# Two Helices on an Acyltransferase: A Binder Read Edit by Edit

The target is an acyltransferase from Halothiobacillus, possibly a single domain of it.

Target sequence: MTLKTLVKILNTLGDIAIRNAIHPKFRAWLLRLFGASVGVNVRIHSCRFMNFEQGFKNIILADGVYIGTDVLIDCAYLLNIGKRTTISARTILITHSDPGTSKGNAIAKIYPAKKTGVFIGNDCWIGVGVIILDGSVINDRCLVAAGSIVTGNALEKESLYAGSPAVFKKKINFNS

Starting binder, 68 residues: DDDDDDDEFFREMPKLVLEIMDDLLKIFEKAAKEKGINEKDEIDYLKSRLKAAKEDNETYLEAEDEAR

Structure prediction before any mutation:
């Protein structure tokens, strides 16, 4: 057995252990054990990982982050979630794009693979069933309505966004 | 007065997990030596990961207590 093979086995065991943990704070600790950067008071409900063959090191969850049930996390490139942000159930977080594994794919020749990651600031509320694509930057105190698709752009802080693609709806007033 | 016994129970689970992993690593190392199998790089990697995890868990638990 090679070291490369051992690491692959450990990452696979990590995926299994994290998915099957029965307590959200213990699941957060397991994710930290398997190489992610996870702060304190993080709660992670039963969620799924993809592209974890190289491990969980790309995942950075700050203090107080909440990850809801059936969230899908792409481990291929950087995912950074700021303090006290809530990711509601069934949200999909995609940190890279690869238009094809087949040689000669015509779309891949025009739109090459990219790894731009996903960045979500502090105190955000990402609604149920949101899709967040690589390159997205969601600044602090944003609300993203359920079912929205954030398509690799920057969302202005303290704002409500909704739709597919998600577009600015209004500023959120924190002063009253 | 909050009943968070589950939270307190699962705060102690990391120590138990790390102790079990340490015992499993010792069993793996002994088995490899008895079979004459050279797994030195793999064992050194696991020892390093486990040592780092034990040190990290102490820091993590202190930070959790301070955040309460």
């Amino acid at each position: 057995m090679t070291l490369k093979t051992l690491v692959k086995i450990l990452n696979t065991l990590g995926d299994i252990a994290i998915r099957n943990a029965i307590h959200p704070k213990f699941r957060a600790w397991l994710l930290r054990l398997f190489g992610a950067s996870v702060g304190v008071n993080v709660r992670i409900h039963s969620c799924r990982f993809m592209n974890f063959e190289q491990g969980f090191k790309n995942i950075i969850l700050a203090d107080g982050v909440y990850i809801g049930t059936d969230v899908l996390i792409d481990c291929a490139y950087l995912l950074n979630i700021g303090k006290r942000t809530t990711i509601s159930a069934r949200t999909i977080l995609i940190t890279h794009s690869d238009p094809g594994t087949s040689k000669g794919n015509a779309i891949a020749k025009i739109y090459p693979a990219k790894k731009t990651g996903v960045f979500i600031g502090n105190d955000c509320w990402i609604g149920v069933g949101v899709i967040i694509l690589d390159g997205s930057v969601i600044n602090d105190r944003c609300l993203v309505a359920a079912g929205s698709i954030v398509t690799g752009n920057a969302l202005e802080k303290e704002s409500l966004y909704a739709g597919s693609p998600a577009v600015f709806k209004k500023k959120i007033n924190f002063n009253s | 007065d909050d009943d968070d016994d589950d939270d307190e129970f699962f705060r102690e689970m990391p120590k138990l997990v790390l102790e079990i992993m340490d015992d499993l690593l010792k069993i793996f190392e002994k088995a490899a030596k008895e079979k004459g199998i050279n797994e030195k790089d793999e064992i050194d990697y696991l020892k390093s990961r486990l040592k780092a995890a034990k040190e990290d868990n102490e820091t993590y638990l202190e930070a959790e207590d301070e955040a309460r």

Every structure here is a computed model, and every verdict on binding is a prediction drawn from such models; nothing was measured.

## Helix 1 over F26, W29 and L33

The first design makes one replacement, V17F. V17 sits on the binder's helix 1, where it packs against the target's F26 and W29. Under V17F, the predicted affinity hardly moves, and the starting binder remains the running best. F17 keeps both contacts and adds the target's L30 and L33. The larger ring finds more apolar surface, but that alone seems to bring no clear gain.

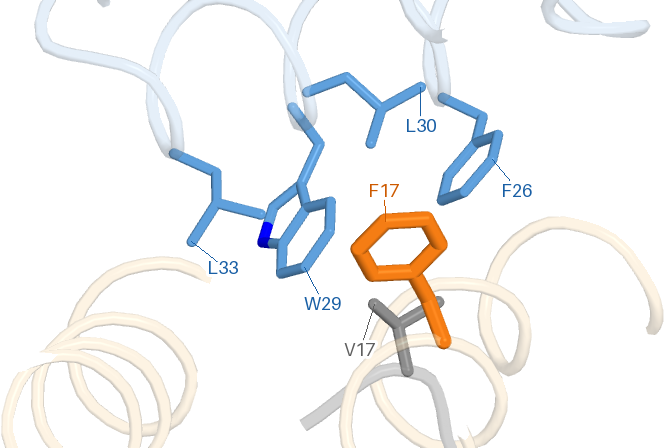
V17F in close-up, with the old side chain in gray, the new one in orange and the target's F26, W29, L30 and L33 in blue. Only one of the repeated predictions is pictured each time, with dashes for its possible hydrogen bonds; the description keeps to bonds found in a majority of the models.

The next design replaces M21D, one helical turn further along. M21 only grazes the target's L33. Change: M21D. Predicted effect on the binder's hold on the target: far looser. The running best stays. The model finds no placement it can trust, so there are no new contacts to read. A likely reason is that aspartate brings a negative charge to a spot facing a leucine, which offers it nothing in return.

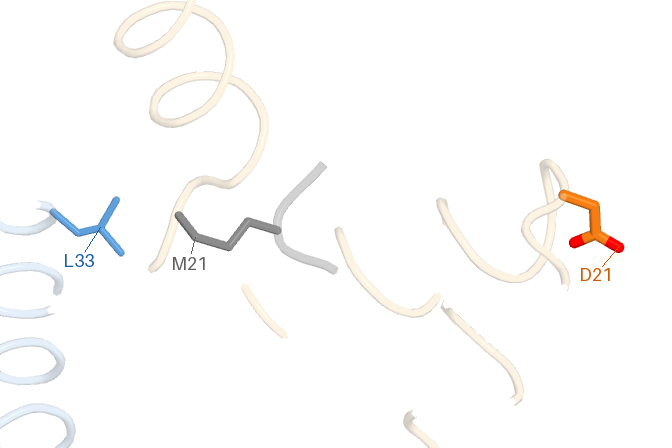
M21D laid onto the pose of the earlier design, near the target's L33.

## The end of helix 2 over W29, R32 and V40

Now two replacements come together on helix 2, Y60F + A63V. Y60 packs on the target's W29, R32 and V40, while A63 lightly touches V40. Model output for Y60F + A63V: severely impaired binding to the target, so the running best is unchanged. The pose is too uncertain to show what either residue does. Y60F removes a hydroxyl and A63V adds bulk; either could be to blame, and this design cannot separate them.

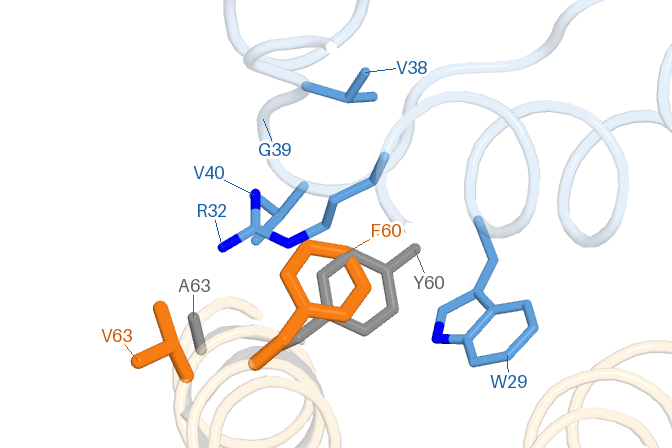
Y60F and A63V, with the target's W29, R32, V38, G39 and V40.

## Positions 17 and 21 together

This design brings V17F back, joined by M21L. In the running best, V17 packs on the target's F26 and W29, and M21 just reaches L33. The V17F + M21L variant is predicted to bind the target better, and it becomes the running best. F17 again reaches F26, W29, L30 and L33, while L21 still makes only slight contact with L33. Since V17F alone changed little, the gain depends on M21L or on the pairing, though the contacts don't show how.

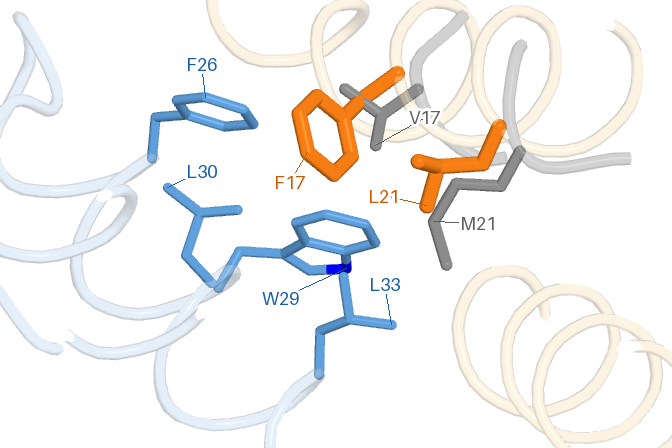
V17F and M21L, with the target's F26, W29, L30 and L33.

## Where the helices meet W29

Next comes P14Y + A53L. P14, on helix 1, packs on the target's F26 and W29; A53, on helix 2, brushes L33. Under P14Y + A53L, the predicted affinity drops sharply, and the running best is kept. No dependable pose emerges. Both replacements are bulkier than what they replace, so crowding is a fair guess, but the blame can't be assigned to one of them.

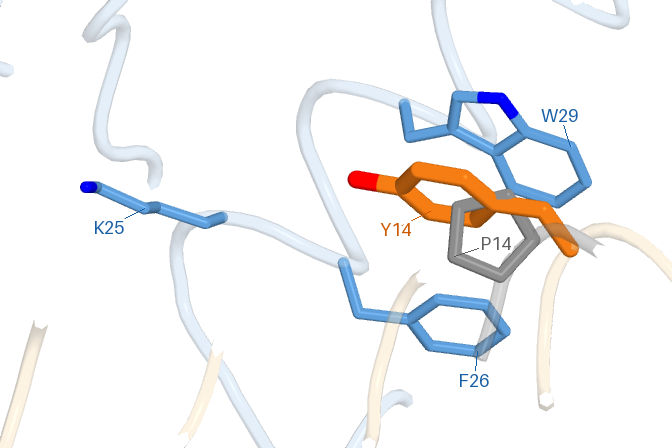
P14Y, with the target's K25, F26 and W29.

A single replacement follows on helix 2, N57T. N57 both hydrogen-bonds to the target's W29 and packs on it. Change: N57T. Predicted effect on the binder's hold on the target: tighter, and N57T is carried forward. T57 keeps both contacts with W29. Nearby, the binder's Y60 gains packing on G39 and a hydrogen bond to its backbone, and E64 gains a salt bridge with K25. Threonine is smaller yet still able to hydrogen-bond, and these added contacts may account for the gain.

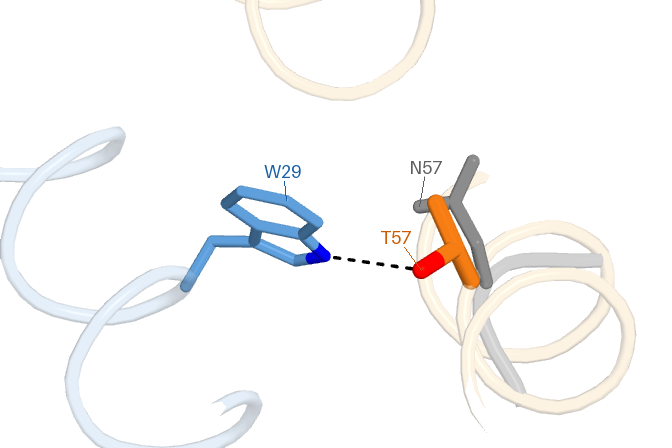
N57T beside the target's W29.

## Position 10 and its neighbours

The next design is F10S + R49Q. F10, near the start of helix 1, packs on the target's F26; R49, on helix 2, hydrogen-bonds to the backbone of L33. Model output for F10S + R49Q: essentially unaltered binding to the target, and the running best stays. S10 now rests on K25, and Q49 has no lasting contact. E64 loses its salt bridge with K25, but the binder's F9 moves onto F26. That substitute aromatic contact may offset some of the losses.

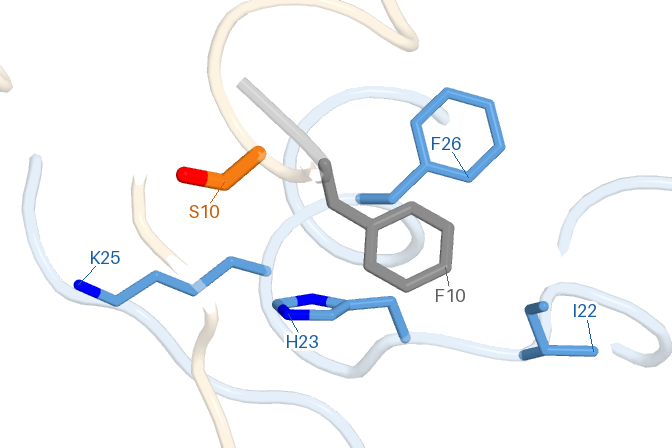
F10S, with the target's I22, H23, K25 and F26.

Position 10 changes again in F10L + F17K. F10 packs on the target's F26, and F17 covers F26, W29, L30 and L33. The F10L + F17K variant is predicted to bind the target far worse, so the running best holds. The model offers no reliable pose. Lysine would put a positive charge among apolar and aromatic side chains, which makes F17K the likelier culprit, but the pair was never split.

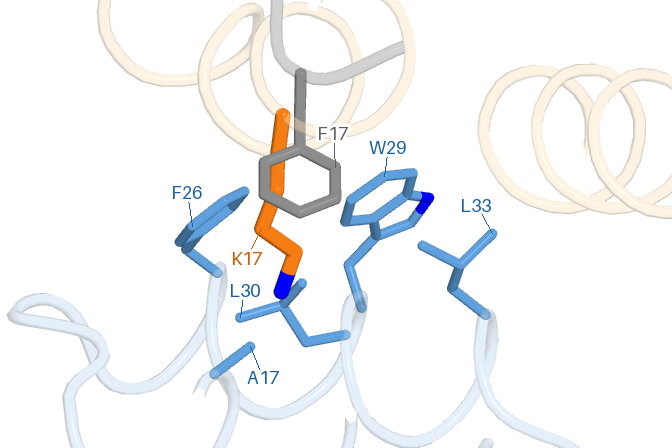
F17K laid onto the pose of the earlier design, with the target's A17, F26, W29, L30 and L33.

## The loop before helix 2, and the helix behind it

E39R + A53Y joins a loop residue to a helix 2 residue. E39 lies close to the target's M1 with little real contact, and A53 does the same at L33. Under E39R + A53Y, the predicted affinity moves downward, and the running best is retained. Yet the new side chains gain contacts: R39 hydrogen-bonds to the backbone of M1, and Y53 packs on L33. The binder's R68 also leaves its unfavorable spot near K25, another positive charge. The one visible loss is E42's packing on M1, which hardly seems enough to explain the result.

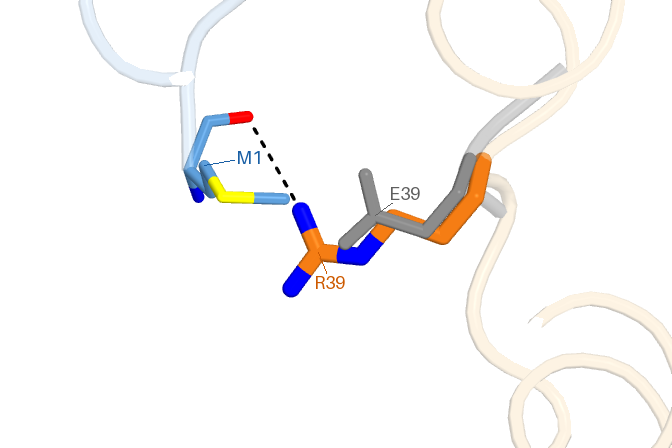
E39R beside the target's M1.

The next design is P14W + T57L. P14 packs on the target's F26 and W29, and T57 packs on and hydrogen-bonds to W29. Change: P14W + T57L. Predicted effect on the binder's hold on the target: much looser; the running best doesn't change. No pose is firm enough to interpret. Leucine's side chain cannot hydrogen-bond and tryptophan is far bulkier than proline, so either could be at fault.

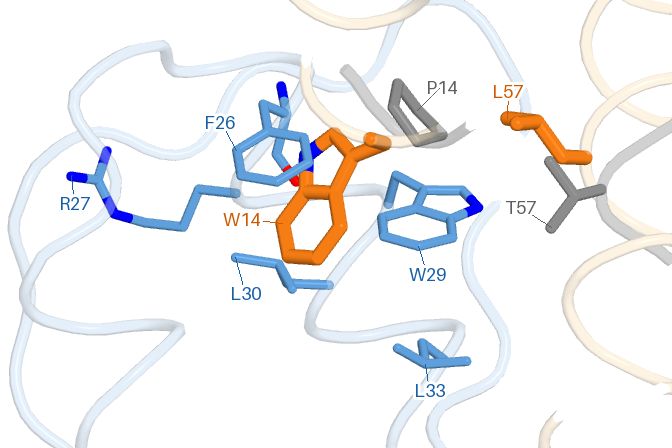
P14W and T57L laid onto the pose of the earlier design, with the target's F26, R27, W29, L30 and L33.

L21Q + D56P follows. L21 sits at the edge of the target's L33, and D56, on helix 2, forms a salt bridge with R32. Model output for L21Q + D56P: badly impaired binding to the target, and the running best stays. The predicted complex is not settled enough to read. Proline gives up the charge that pairs with R32 and also tends to disrupt a helix, a plausible cause, though L21Q may contribute.

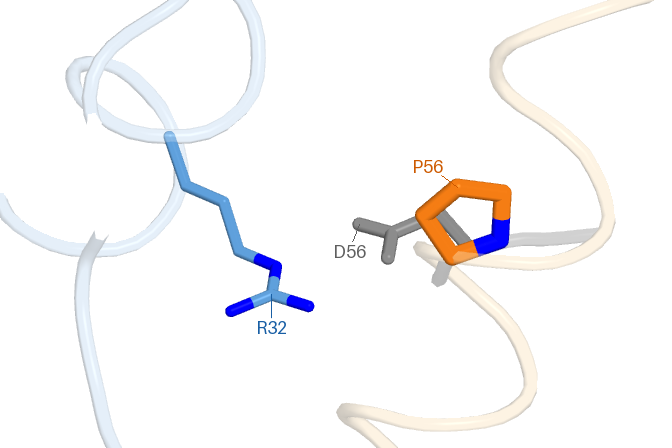
D56P laid onto the pose of the earlier design, beside the target's R32.

Now I27A + E39Q. I27, on helix 1, has no lasting contact with the target; E39 is the loop residue beside M1. The I27A + E39Q variant is predicted to bind the target better and becomes the running best. A27 still touches nothing, and Q39 sits by M1 much as E39 did. The only change at the interface is that the binder's E42 now packs on L3. The contacts don't really explain the gain, nor do they say which replacement matters.

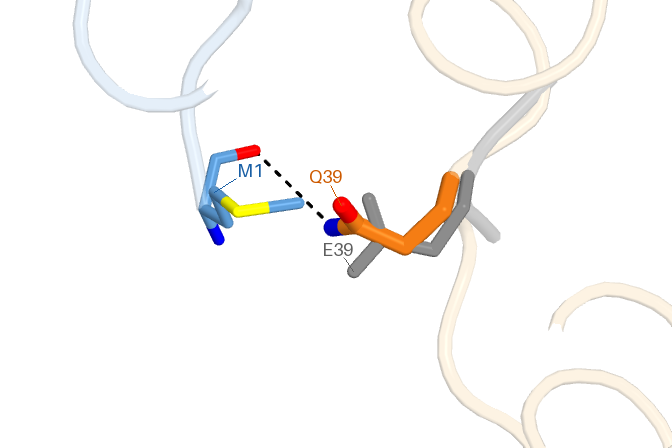
E39Q beside the target's M1.

## Both helices revisited

F17V + E64F returns position 17 to valine and changes the far end of helix 2. F17 packs on the target's F26, W29, L30 and L33; E64 packs on V40 and hydrogen-bonds to the backbone of N41. Under F17V + E64F, the predicted affinity falls steeply, and the running best remains. V17 loses L30 and L33. F64 packs on K25, V40 and N41, while F9 leaves I22 and A67 leaves V40. Phenylalanine cannot replace glutamate's hydrogen bond, which may matter here, but the two changes can't be told apart.

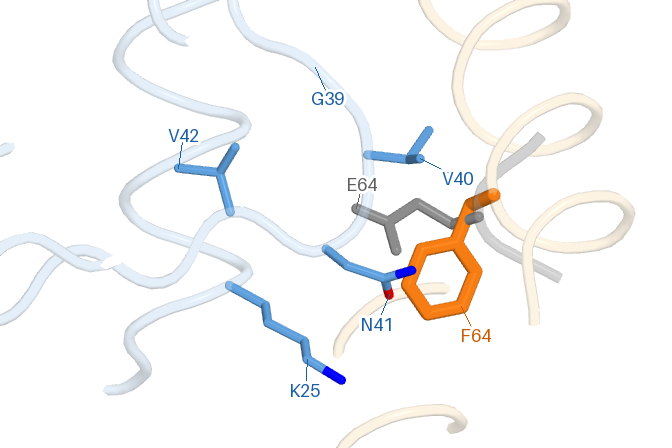
E64F, with the target's K25, G39, V40, N41 and V42.

E19K reverses a charge on helix 1 at a residue with no steady contact with the target. Change: E19K. Predicted effect on the binder's hold on the target: neither clearly tighter nor looser, so the running best is kept. K19 touches nothing either, which fits a position outside the interface.

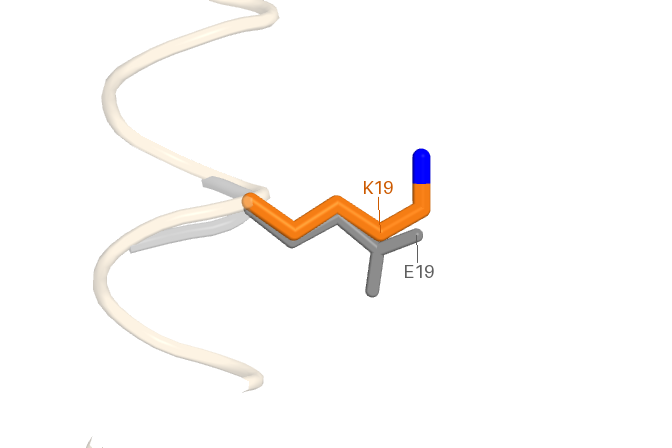
E19K, with no target residue close enough to be drawn.

R49K + D56E keeps the charge at two helix 2 positions. R49 lies lightly against the target's L10, L33 and F34, and D56 forms its salt bridge with R32. Model output for R49K + D56E: impaired binding to the target; the running best stands. K49 loses its slight contacts. E56 keeps the salt bridge and also packs on R32, but Y60 no longer packs on G39. That loss may play a part, with the source still unclear between the two replacements.

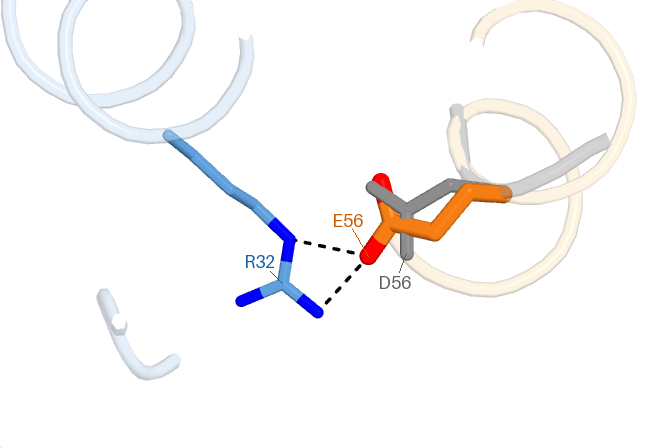
D56E beside the target's R32.

P14F tests position 14 by itself. P14 packs on the target's F26 and W29. The P14F variant is predicted to bind the target far worse, and the running best is unchanged. F14 still packs on both residues, and F10 adds H23, but Y60 loses its packing on G39 and its hydrogen bond to that backbone. The bulkier ring may shift the binder enough to cost it that contact.

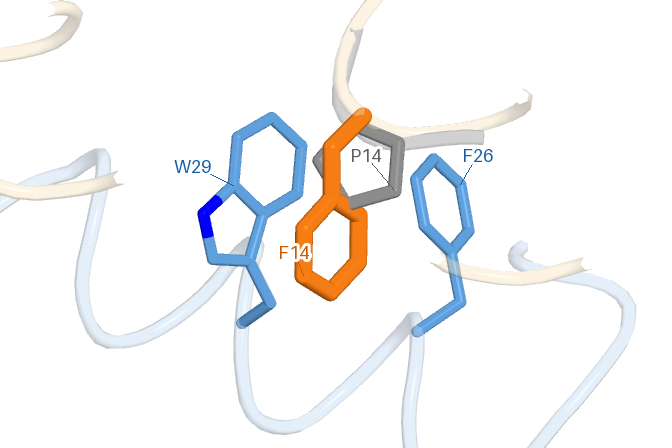
P14F, with the target's F26 and W29.

## The overall best

The best design overall carries V17F, M21L, I27A, E39Q and N57T, and is predicted to bind far better than the starting binder.

Final binder: DDDDDDDEFFREMPKLFLEILDDLLKAFEKAAKEKGINQKDEIDYLKSRLKAAKEDTETYLEAEDEAR

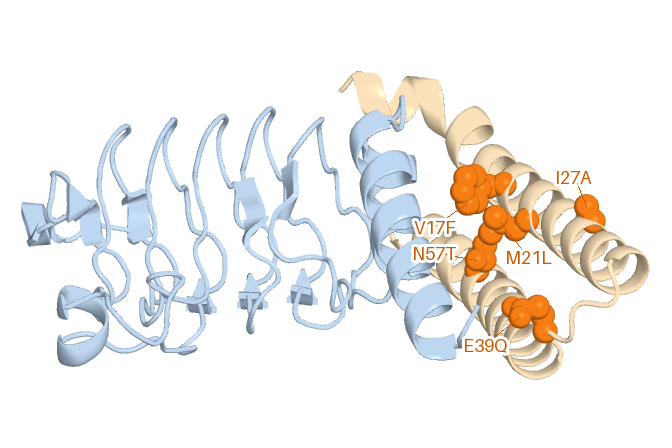
The whole final complex, with the target in pale blue, the binder in pale orange and the side chains that differ from the start as orange spheres.

## What this target wants from a binder

On helix 1, the predictions favor apolar side chains over the target's F26, W29, L30 and L33. Phenylalanine at 17 serves well beside leucine at 21, although V17F alone gains little. Charge is best avoided here: M21D fails by itself in the models, and F17K fails in a pair. Position 14 favors proline. Three larger aromatics all do far worse there, and P14F does so alone. Position 10 looks more forgiving, since F10S + R49Q costs little.

On helix 2, position 57 favors a small side chain that can hydrogen-bond to W29, and threonine does this best so far. Position 56 calls for an acid to pair with R32, with aspartate the safer choice. Y60 and E64 reach G39, V40 and N41 through packing and hydrogen bonds, and the predictions favor keeping both, though each was changed only in company. Small alanine at 53 also looks prudent, with the same doubt. E42, Y45 and L46 cover the target's first helix, around L3 and L6, but were never varied, so their importance is inferred from contacts alone.

Finally, a new contact is not a gain in itself. E39R + A53Y and P14F both add contacts and are still predicted to bind worse, so a replacement should be judged by what the rest of the interface keeps.